# Fitting a nanobody to the loops of a metallohydrolase

The site on this target, a metallohydrolase from Pseudomonadota, is mostly loops, mixing exposed backbone, aromatic rings and charges of both signs. A binder has to cover the greasy parts without leaving polar groups cut off from water and unpartnered.

Target sequence: MQQLFPDLWQTAAQYPFGPAVTTHAYLWLRADGNVLFYNTGLAAELDAIERLGGVAWQYLSHRDEVAPSLADIRRRFGARLCCHALEAPFAGRISPVDVAFDAAHTPLANLDVIPTPGHTPGSTCYRIRSAHGPTYLFTGDTLFPDGAGWGTYVAAAQRDTLRQSLALLRDPAPDVVLSSAARDPDGYRRLTGPDWQRVLDEAIDSLR

Starting nanobody: EVQLVESGGGLVQAGGSLRLSCVASGITDGFKLAAWYRQPPGNERDWVATILDDEIYYADSVKGRFTVSRDNAKNTLYLQMNSLEPEDTATYYCWDMIDIIWGQGTLVTVSS

Predicted structure:
Amino acid sequence: MQQLFPDLWQTAAQYPFGPAVTTHAYLWLRADGNVLFYNTGLAAELDAIERLGGVAWQYLSHRDEVAPSLADIRRRFGARLCCHALEAPFAGRISPVDVAFDAAHTPLANLDVIPTPGHTPGSTCYRIRSAHGPTYLFTGDTLFPDGAGWGTYVAAAQRDTLRQSLALLRDPAPDVVLSSAARDPDGYRRLTGPDWQRVLDEAIDSLR
Amino acid sequence: EVQLVESGGGLVQAGGSLRLSCVASGITDGFKLAAWYRQPPGNERDWVATILDDEIYYADSVKGRFTVSRDNAKNTLYLQMNSLEPEDTATYYCWDMIDIIWGQGTLVTVSS
């Protein structure tokens, strides 16, 4: 694991599609119990997570993050598995889903759940206002680093759905965007407010 | 509604060649991100190759022997397998990112 901020750690990369695409998970440290965003199958990363205080909640962004390690994380940490109701049947094949939500809400202090359908029907973003100052935006596969730029991946029939979802992310502007998959070794980007507005405008325009 | 159907598997002698096909039925975006995986008997599914836009990536074990291509007019993804070895024996699966779906698989058996 790598520490990105005082309260945010990144797992080592996995390469489920070969070297061009990385996947990462993120551990948000909290006094009342840590949150894991996305999933990791790496046993060494679960050992590191244990040393950082384990996992109270695991939030998936969508069904492509489902893997056998969901059961391992539940067994090892007692983590509650949370995802959108439309993704829950896929996760439920591997591990019980404790919370299947269907709307935007704030389940924990400073954590906003933002459904952003497009890539999958129940694709979801998560926004955190860190006590250390930064705003983190976990975009799953809704929007991701793609070389020097940004990418989306969505069926033609769902382009308008994704455009509407991206518009939900405009304000407040994040300081850091962290995707589940990326065409990038790091899997995240640090941004300024004006940069975010340009990133969203270009992504929305690319889906026309 | 989108389905993937693999074909072209069979029995082949070591050193031989096979061409696998993966045909998509229904509406698709032309295999913008798609992959081949294989599952050897009694083992886990392994990554073989990925096509991502115009870039193609191969596992080290198949580089130089396997070639991925696509024909978007036919909604078909191909895997050309040359210089086959007994270790290539597996059920081969195609996968497409657009609807996060798998095919049913096609068995390749390479005999010595």

Every structure and outcome here comes from computer prediction, with nothing measured at the bench. Numbering runs sequentially along each chain, without an antibody scheme. Substitutions are always in the binder and are tested against the incumbent, the best design so far.

## Round 1

In the binder, L33 in CDR1 touches target Y153 and makes a backbone hydrogen bond to it. Y57 in CDR2 covers target P19 and A20, and I100 in CDR3 meets target R63 and D64. What does L33V+Y57K+I100T do?

Result: Predicted binding is weaker, and the model cannot place the variant reliably. All three substitutions reduce hydrophobic surface, so any could be responsible.

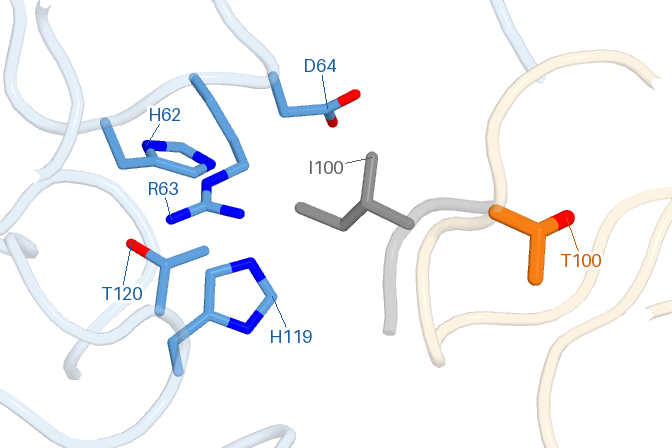
I100T overlaid on the earlier pose near target R63 and D64, with the old side chain gray, the new one orange and target residues blue. Here and below, any dashes link polar atoms that lie close in one sampled model; some don't hold up in repeat predictions, and the text doesn't count them.

## Round 2

How does L33Y fare, putting an aromatic ring where leucine meets target Y153?

Result: The variant is expected to be a stronger binder and becomes the incumbent. Y33 still touches Y153, though the backbone hydrogen bond goes, and ring-to-ring contact plausibly compensates. Binder E55 takes over the salt bridge to target R183 from D53. Binder M97 trades target H119 for F17, and binder K32 leaves Y153.

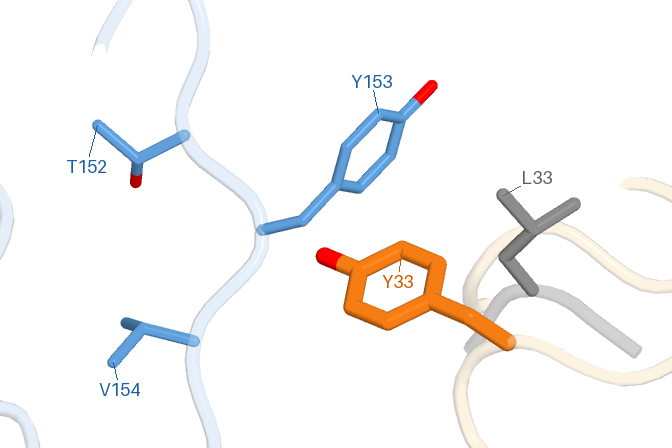
L33Y beside target Y153.

## Round 3

In CDR3, M97 lies against target F17 and Y153, and I100 against target R63 and D64. What follows from the smaller side chains of M97N+I100V?

Result: Binding is predicted to be weaker. V100 keeps both neighbors, but N97 reaches only Y153. Leaving F17 less covered may be the cost, though neither substitution is tested alone.

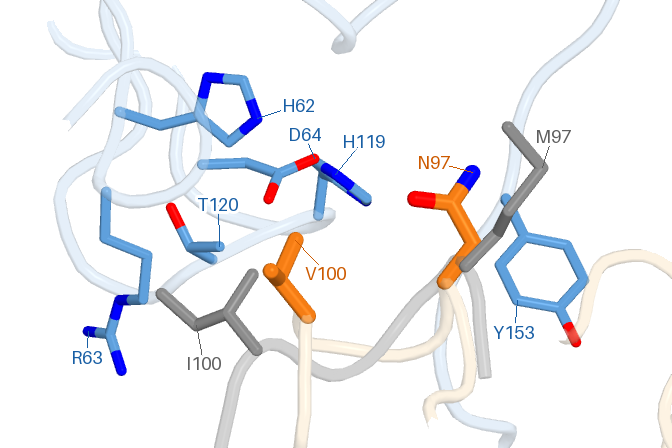
M97N+I100V near target Y153, R63 and D64, with the old binder overlaid on the new pose.

## Round 4

Binder T28, in CDR1, has no lasting contact with the target. What happens when it joins the same pair in T28I+M97N+I100V?

Result: This is expected to be a much weaker binder. N97 again loses target F17, V100 keeps its neighbors, and I28 finds no stable partner. The contacts do not explain the steeper drop.

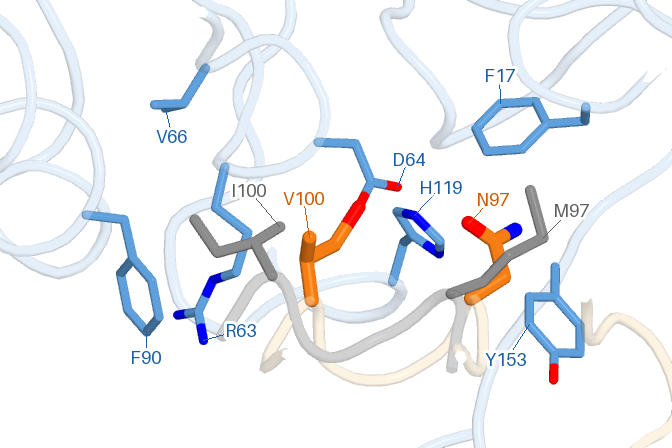
M97N+I100V among target F17, R63, D64 and Y153.

## Round 5

Binder Y33 touches target Y153, M97 touches target F17 and Y153, and D99 in CDR3 has no consistent partner. Does Y33F+M97N+D99E help or hurt?

Result: Predicted binding is stronger, and all three substitutions pass into the new incumbent. F33 spans F17 and Y153, N97 touches Y153, and E99 grazes target R63. Binder D53 regains the salt bridge to target R183 from E55, and I100 adds target T120. Perhaps phenylalanine supplies the cover for F17 that asparagine gives up, but the credit cannot be divided.

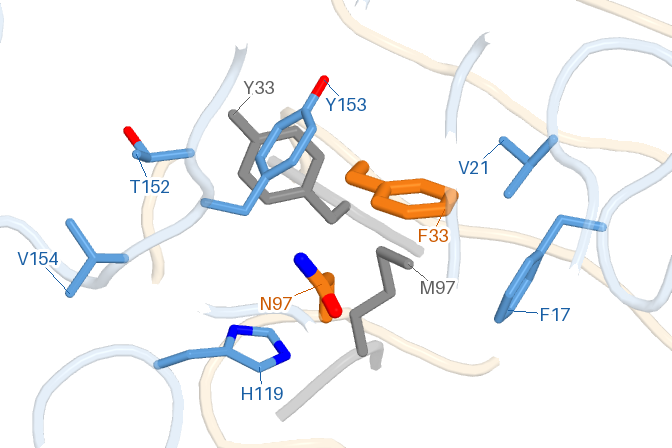
Y33F+M97N beside target F17 and Y153.

## Round 6

T50, in the binder's CDR2, hydrogen-bonds to the backbone of target F17, while E99 only brushes target R63. What comes of T50R+E99G?

Result: The prediction is for far weaker binding, with no dependable docking arrangement. Arginine may be too long to replace a short hydroxyl-bearing side chain, and glycine could also loosen CDR3.

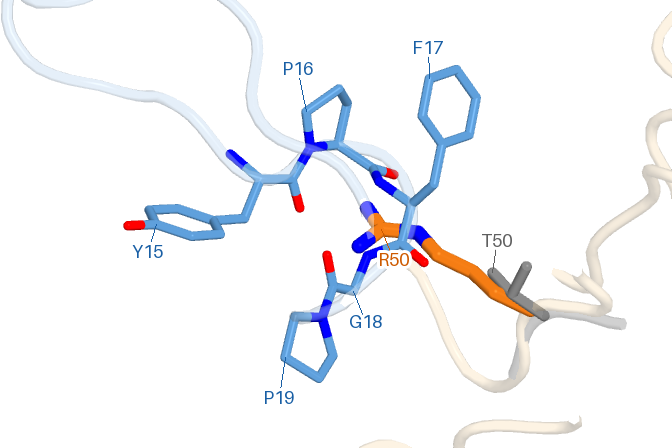
T50R overlaid on the earlier pose near target P16, F17 and G18.

## Round 7

Binder Y57 covers target P19 and A20, and I98 in CDR3 rests against target A155. How does the more polar Y57R+I98N compare?

Result: A much weaker binder is expected, and its placement is uncertain. Proline and alanine side chains offer no polar partner, so either substitution may sacrifice useful nonpolar contact.

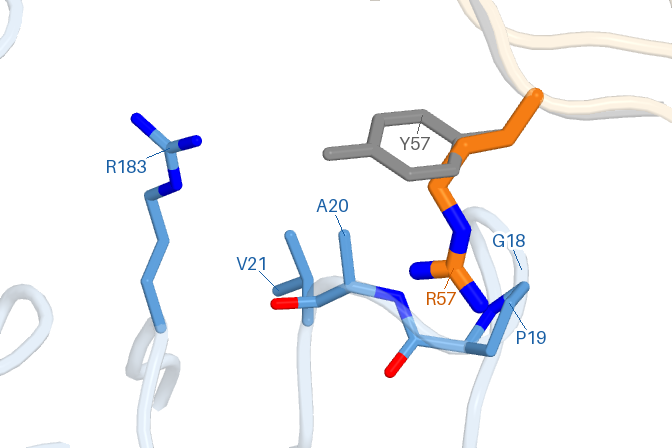
Y57R overlaid on the earlier pose beside target P19 and A20.

## Round 8

Binder F33 touches both target F17 and Y153. What is the effect of F33V, which is smaller but still hydrophobic?

Result: Predicted binding is far weaker, and no reliable complex emerges. This lone substitution shows that hydrophobicity is not enough here. Valine is probably too short to span the two target rings.

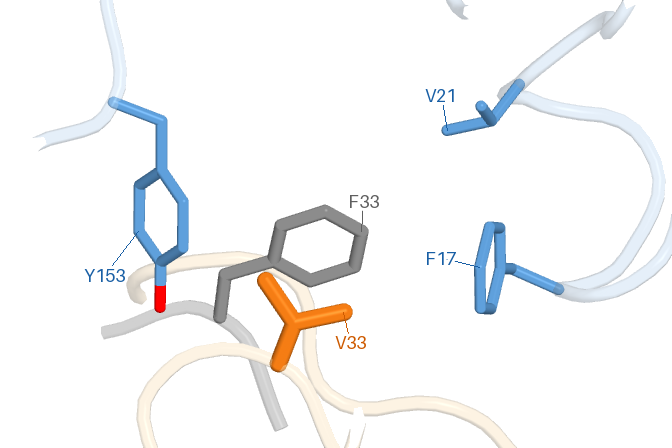
F33V with target F17, V21 and Y153.

## Round 9

Binder I56, in CDR2, makes no sustained target contact, while I100 sits among target R63, D64, H119 and T120. Where does I56T+I100V lead?

Result: Binding is predicted to be stronger, making this the incumbent. V100 keeps all four neighbors and T56 stays off the interface, so the contacts leave the gain unexplained. Valine might fit more comfortably, or threonine might better suit a position facing away from the target.

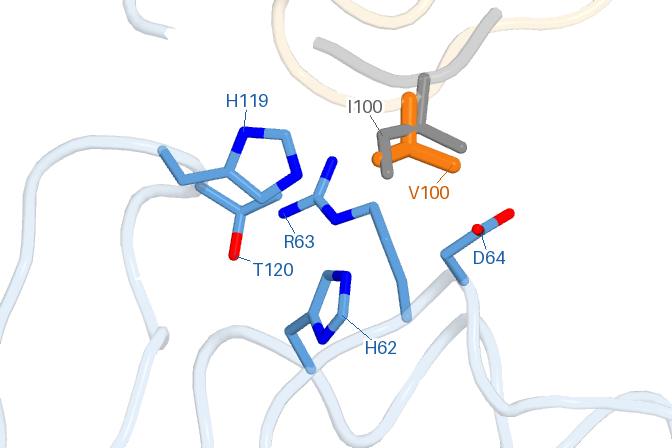
I100V among target R63, D64, H119 and T120.

## Round 10

What does T50G do at the position where the binder hydrogen-bonds to the backbone of target F17?

Result: Modelled binding is much weaker, with no trustworthy pose. The loss belongs to this substitution alone. Glycine removes the hydroxyl and adds flexibility, suggesting that threonine anchors the target loop, steadies CDR2, or both.

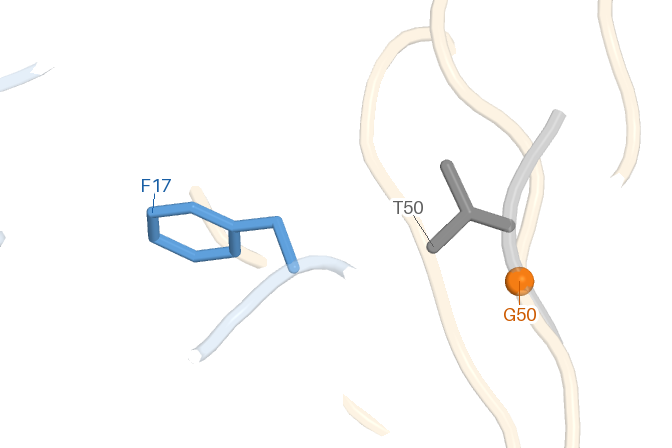
T50G next to target F17.

## Round 11

In the incumbent, D29 in CDR1 hydrogen-bonds to the backbone of target A156. F33 contacts target F17, V21 and Y153, and I98 contacts target A155. How does D29G+F33I+I98N perform?

Result: It is expected to bind far more weakly, and the model settles on no clear arrangement. Losing the ring at 33 is a likely contributor, given round 8, but the other two contacts are altered as well.

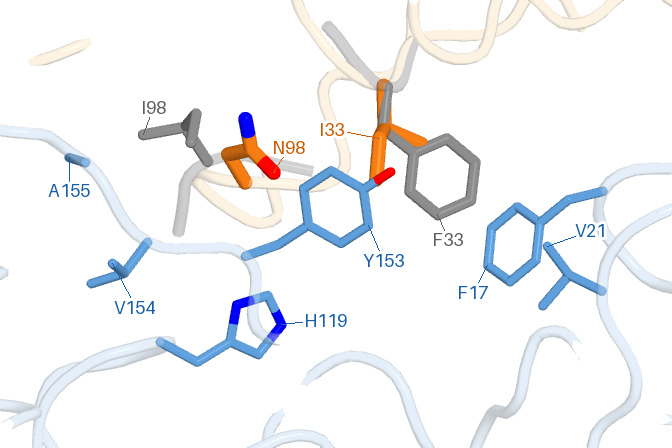
F33I+I98N overlaid on the earlier pose near target F17, Y153 and A155.

## Round 12

Binder D29 bonds to the backbone of target A156, W95 in CDR3 leans against target F17, and E99 skims target R63, H119, T120 and Q158. What is the outcome of D29V+W95Y+E99W?

Result: Predicted binding is much weaker, and the pose is unresolved. Valine lacks a hydrogen-bonding side chain, tyrosine offers F17 less surface, and tryptophan may crowd a polar patch. These possible costs cannot be separated.

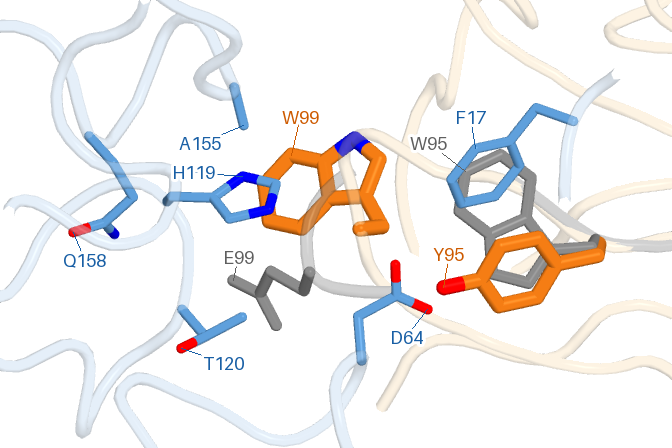
W95Y+E99W overlaid on the earlier pose near target F17, H119 and Q158.

## Round 13

Binder T50 bonds to the backbone of target F17, and Y57 lies over target P19 and A20. What happens when T50L+Y57F removes both hydroxyls?

Result: The variant is expected to be a far weaker binder. L50 touches F17 without the hydrogen bond, F57 keeps only A20, and binder I98 loses target A155. Binder E55 gains a salt bridge to target R183, and N97 a hydrogen bond to target D64, but these apparently fail to compensate. The missing bond at 50 would fit round 10.

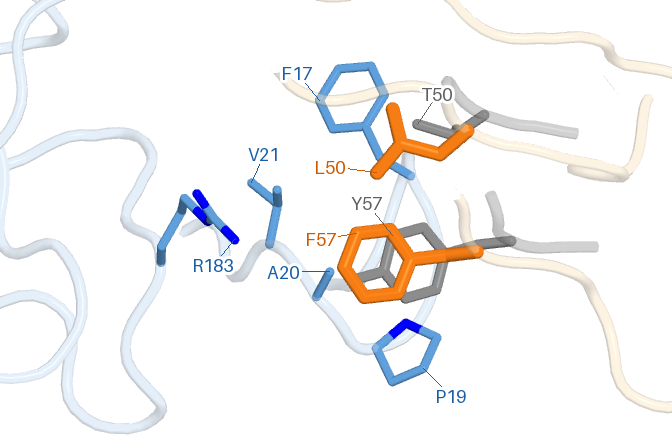
T50L+Y57F beside target F17, P19 and A20.

## Round 14

D53, in the binder's CDR2, forms a salt bridge with target R183. Y57 covers target P19 and A20, and V100 meets target R63, D64, H119 and T120. What does D53S+Y57E+V100I bring?

Result: Computed binding is much weaker. S53 hardly reaches R183, and I100 retains only R63 and D64. E57 keeps both neighbors and even adds a hydrogen bond to the A20 backbone. The lost charge pair is one plausible cause among several.

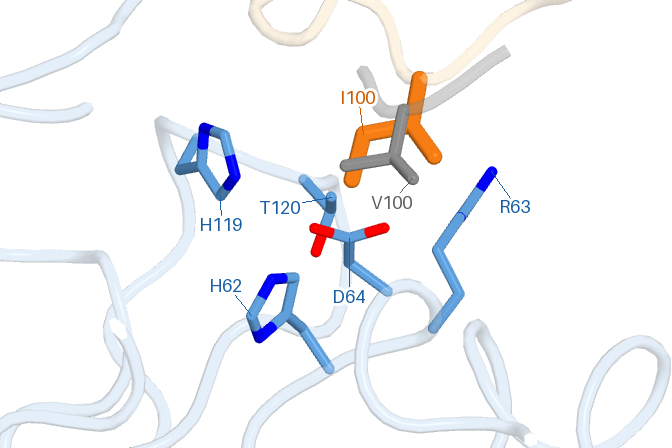
V100I near target R63, D64, H119 and T120.

## Round 15

Binder D29 and T50 hydrogen-bond to the target backbone at A156 and F17, respectively. How does D29W+T50A turn out?

Result: Far weaker binding is predicted, without a credible pose. Neither replacement is likely to reproduce the original bond, since tryptophan is bulky and alanine has no hydroxyl.

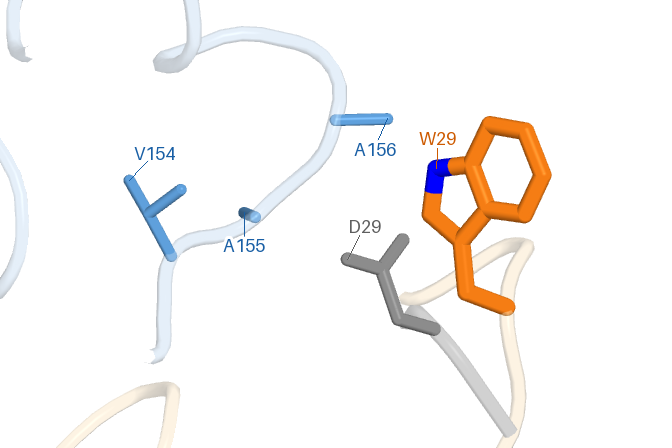
D29W overlaid on the earlier pose beside target A155 and A156.

## Round 16

With D29K+Y57T, the charge reverses opposite the backbone of target A156, and a small polar side chain replaces the ring over target P19 and A20. What is the effect?

Result: This should be a much weaker binder according to the model, which cannot position it with confidence. Lysine cannot accept a backbone hydrogen bond as aspartate can, and threonine offers less cover. Either could matter.

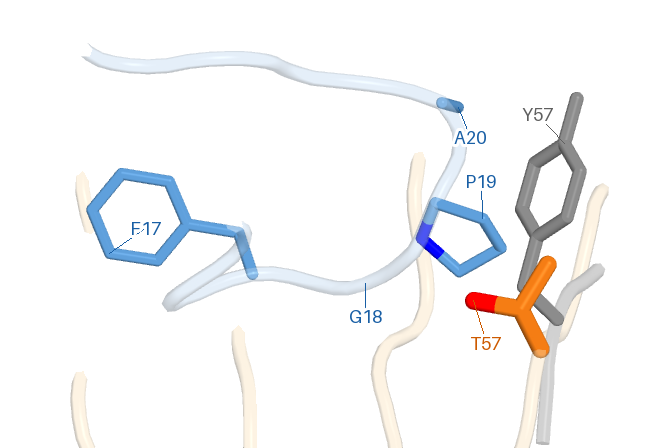
Y57T near target P19 and A20.

## Round 17

Binder F33 touches target F17, V21 and Y153, while V100 touches target R63, D64, H119 and T120. What does restoring the starting residues with F33L+V100I do?

Result: Predicted binding is far weaker. L33 recovers the backbone hydrogen bond to Y153 but loses F17 and V21, and I100 loses H119 and T120. Broad side-chain contact seems to be worth more than that bond, though the two reversions are not tested separately here.

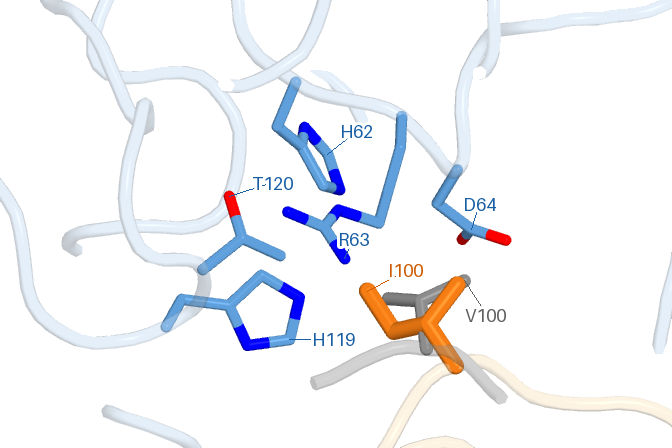
V100I with target R63, D64, H119 and T120.

## Round 18

Binder D53 pairs with the positive charge of target R183. How does D53N, similar in shape but neutral, compare?

Result: The variant is expected to be a weaker binder. N53 makes only glancing contact with R183, as serine did. With size nearly unchanged, the missing charge is the likely reason.

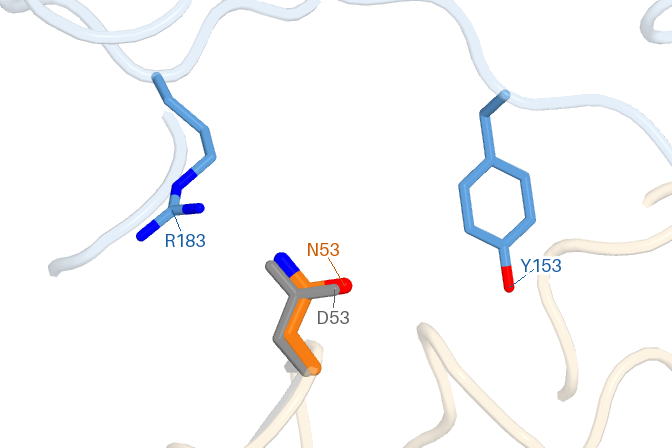
D53N near target R183 and Y153.

## What this target wants

The best design comes from round 9 and carries L33F+I56T+M97N+D99E+I100V. Its predicted binding is far stronger than that of the starting nanobody, and its interface is modelled with confidence.

Final nanobody: EVQLVESGGGLVQAGGSLRLSCVASGITDGFKFAAWYRQPPGNERDWVATILDDETYYADSVKGRFTVSRDNAKNTLYLQMNSLEPEDTATYYCWDNIEVIWGQGTLVTVSS

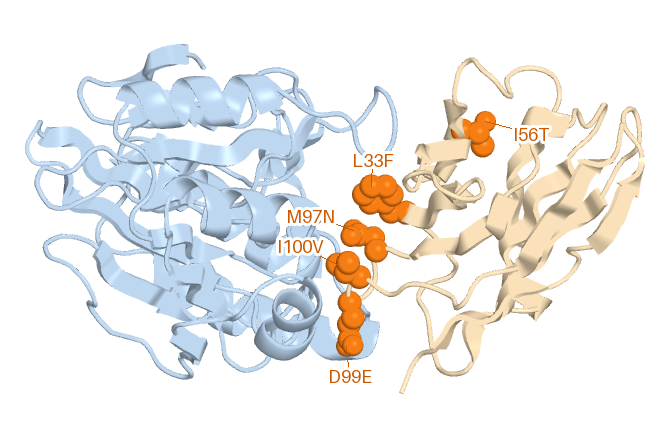
The whole final complex, with the target pale blue, the binder pale orange and side chains that differ from the start as orange spheres.

The predictions favor an aromatic residue at binder position 33, with phenylalanine reaching target F17, V21 and Y153. They also favor threonine at 50 for the F17 backbone, and a negative charge at 53 for target R183. Each of these positions has support from a single substitution.

Evidence from combined substitutions is less direct. It favors keeping binder D29 for the backbone of target A156, Y57 over target P19 and A20, W95 against target F17, I98 against target A155, and V100 by target R63, D64, H119 and T120. Binder N97 appears acceptable alongside F33. The binder's framework residues Y37 and W47 bond to the backbone of target P16 and F17, and its L52 touches target R183, but none of these three is varied.

The predictions argue against small aliphatic side chains at 33, losing the hydroxyl at 50, neutralizing 53, and trading several established contacts at once.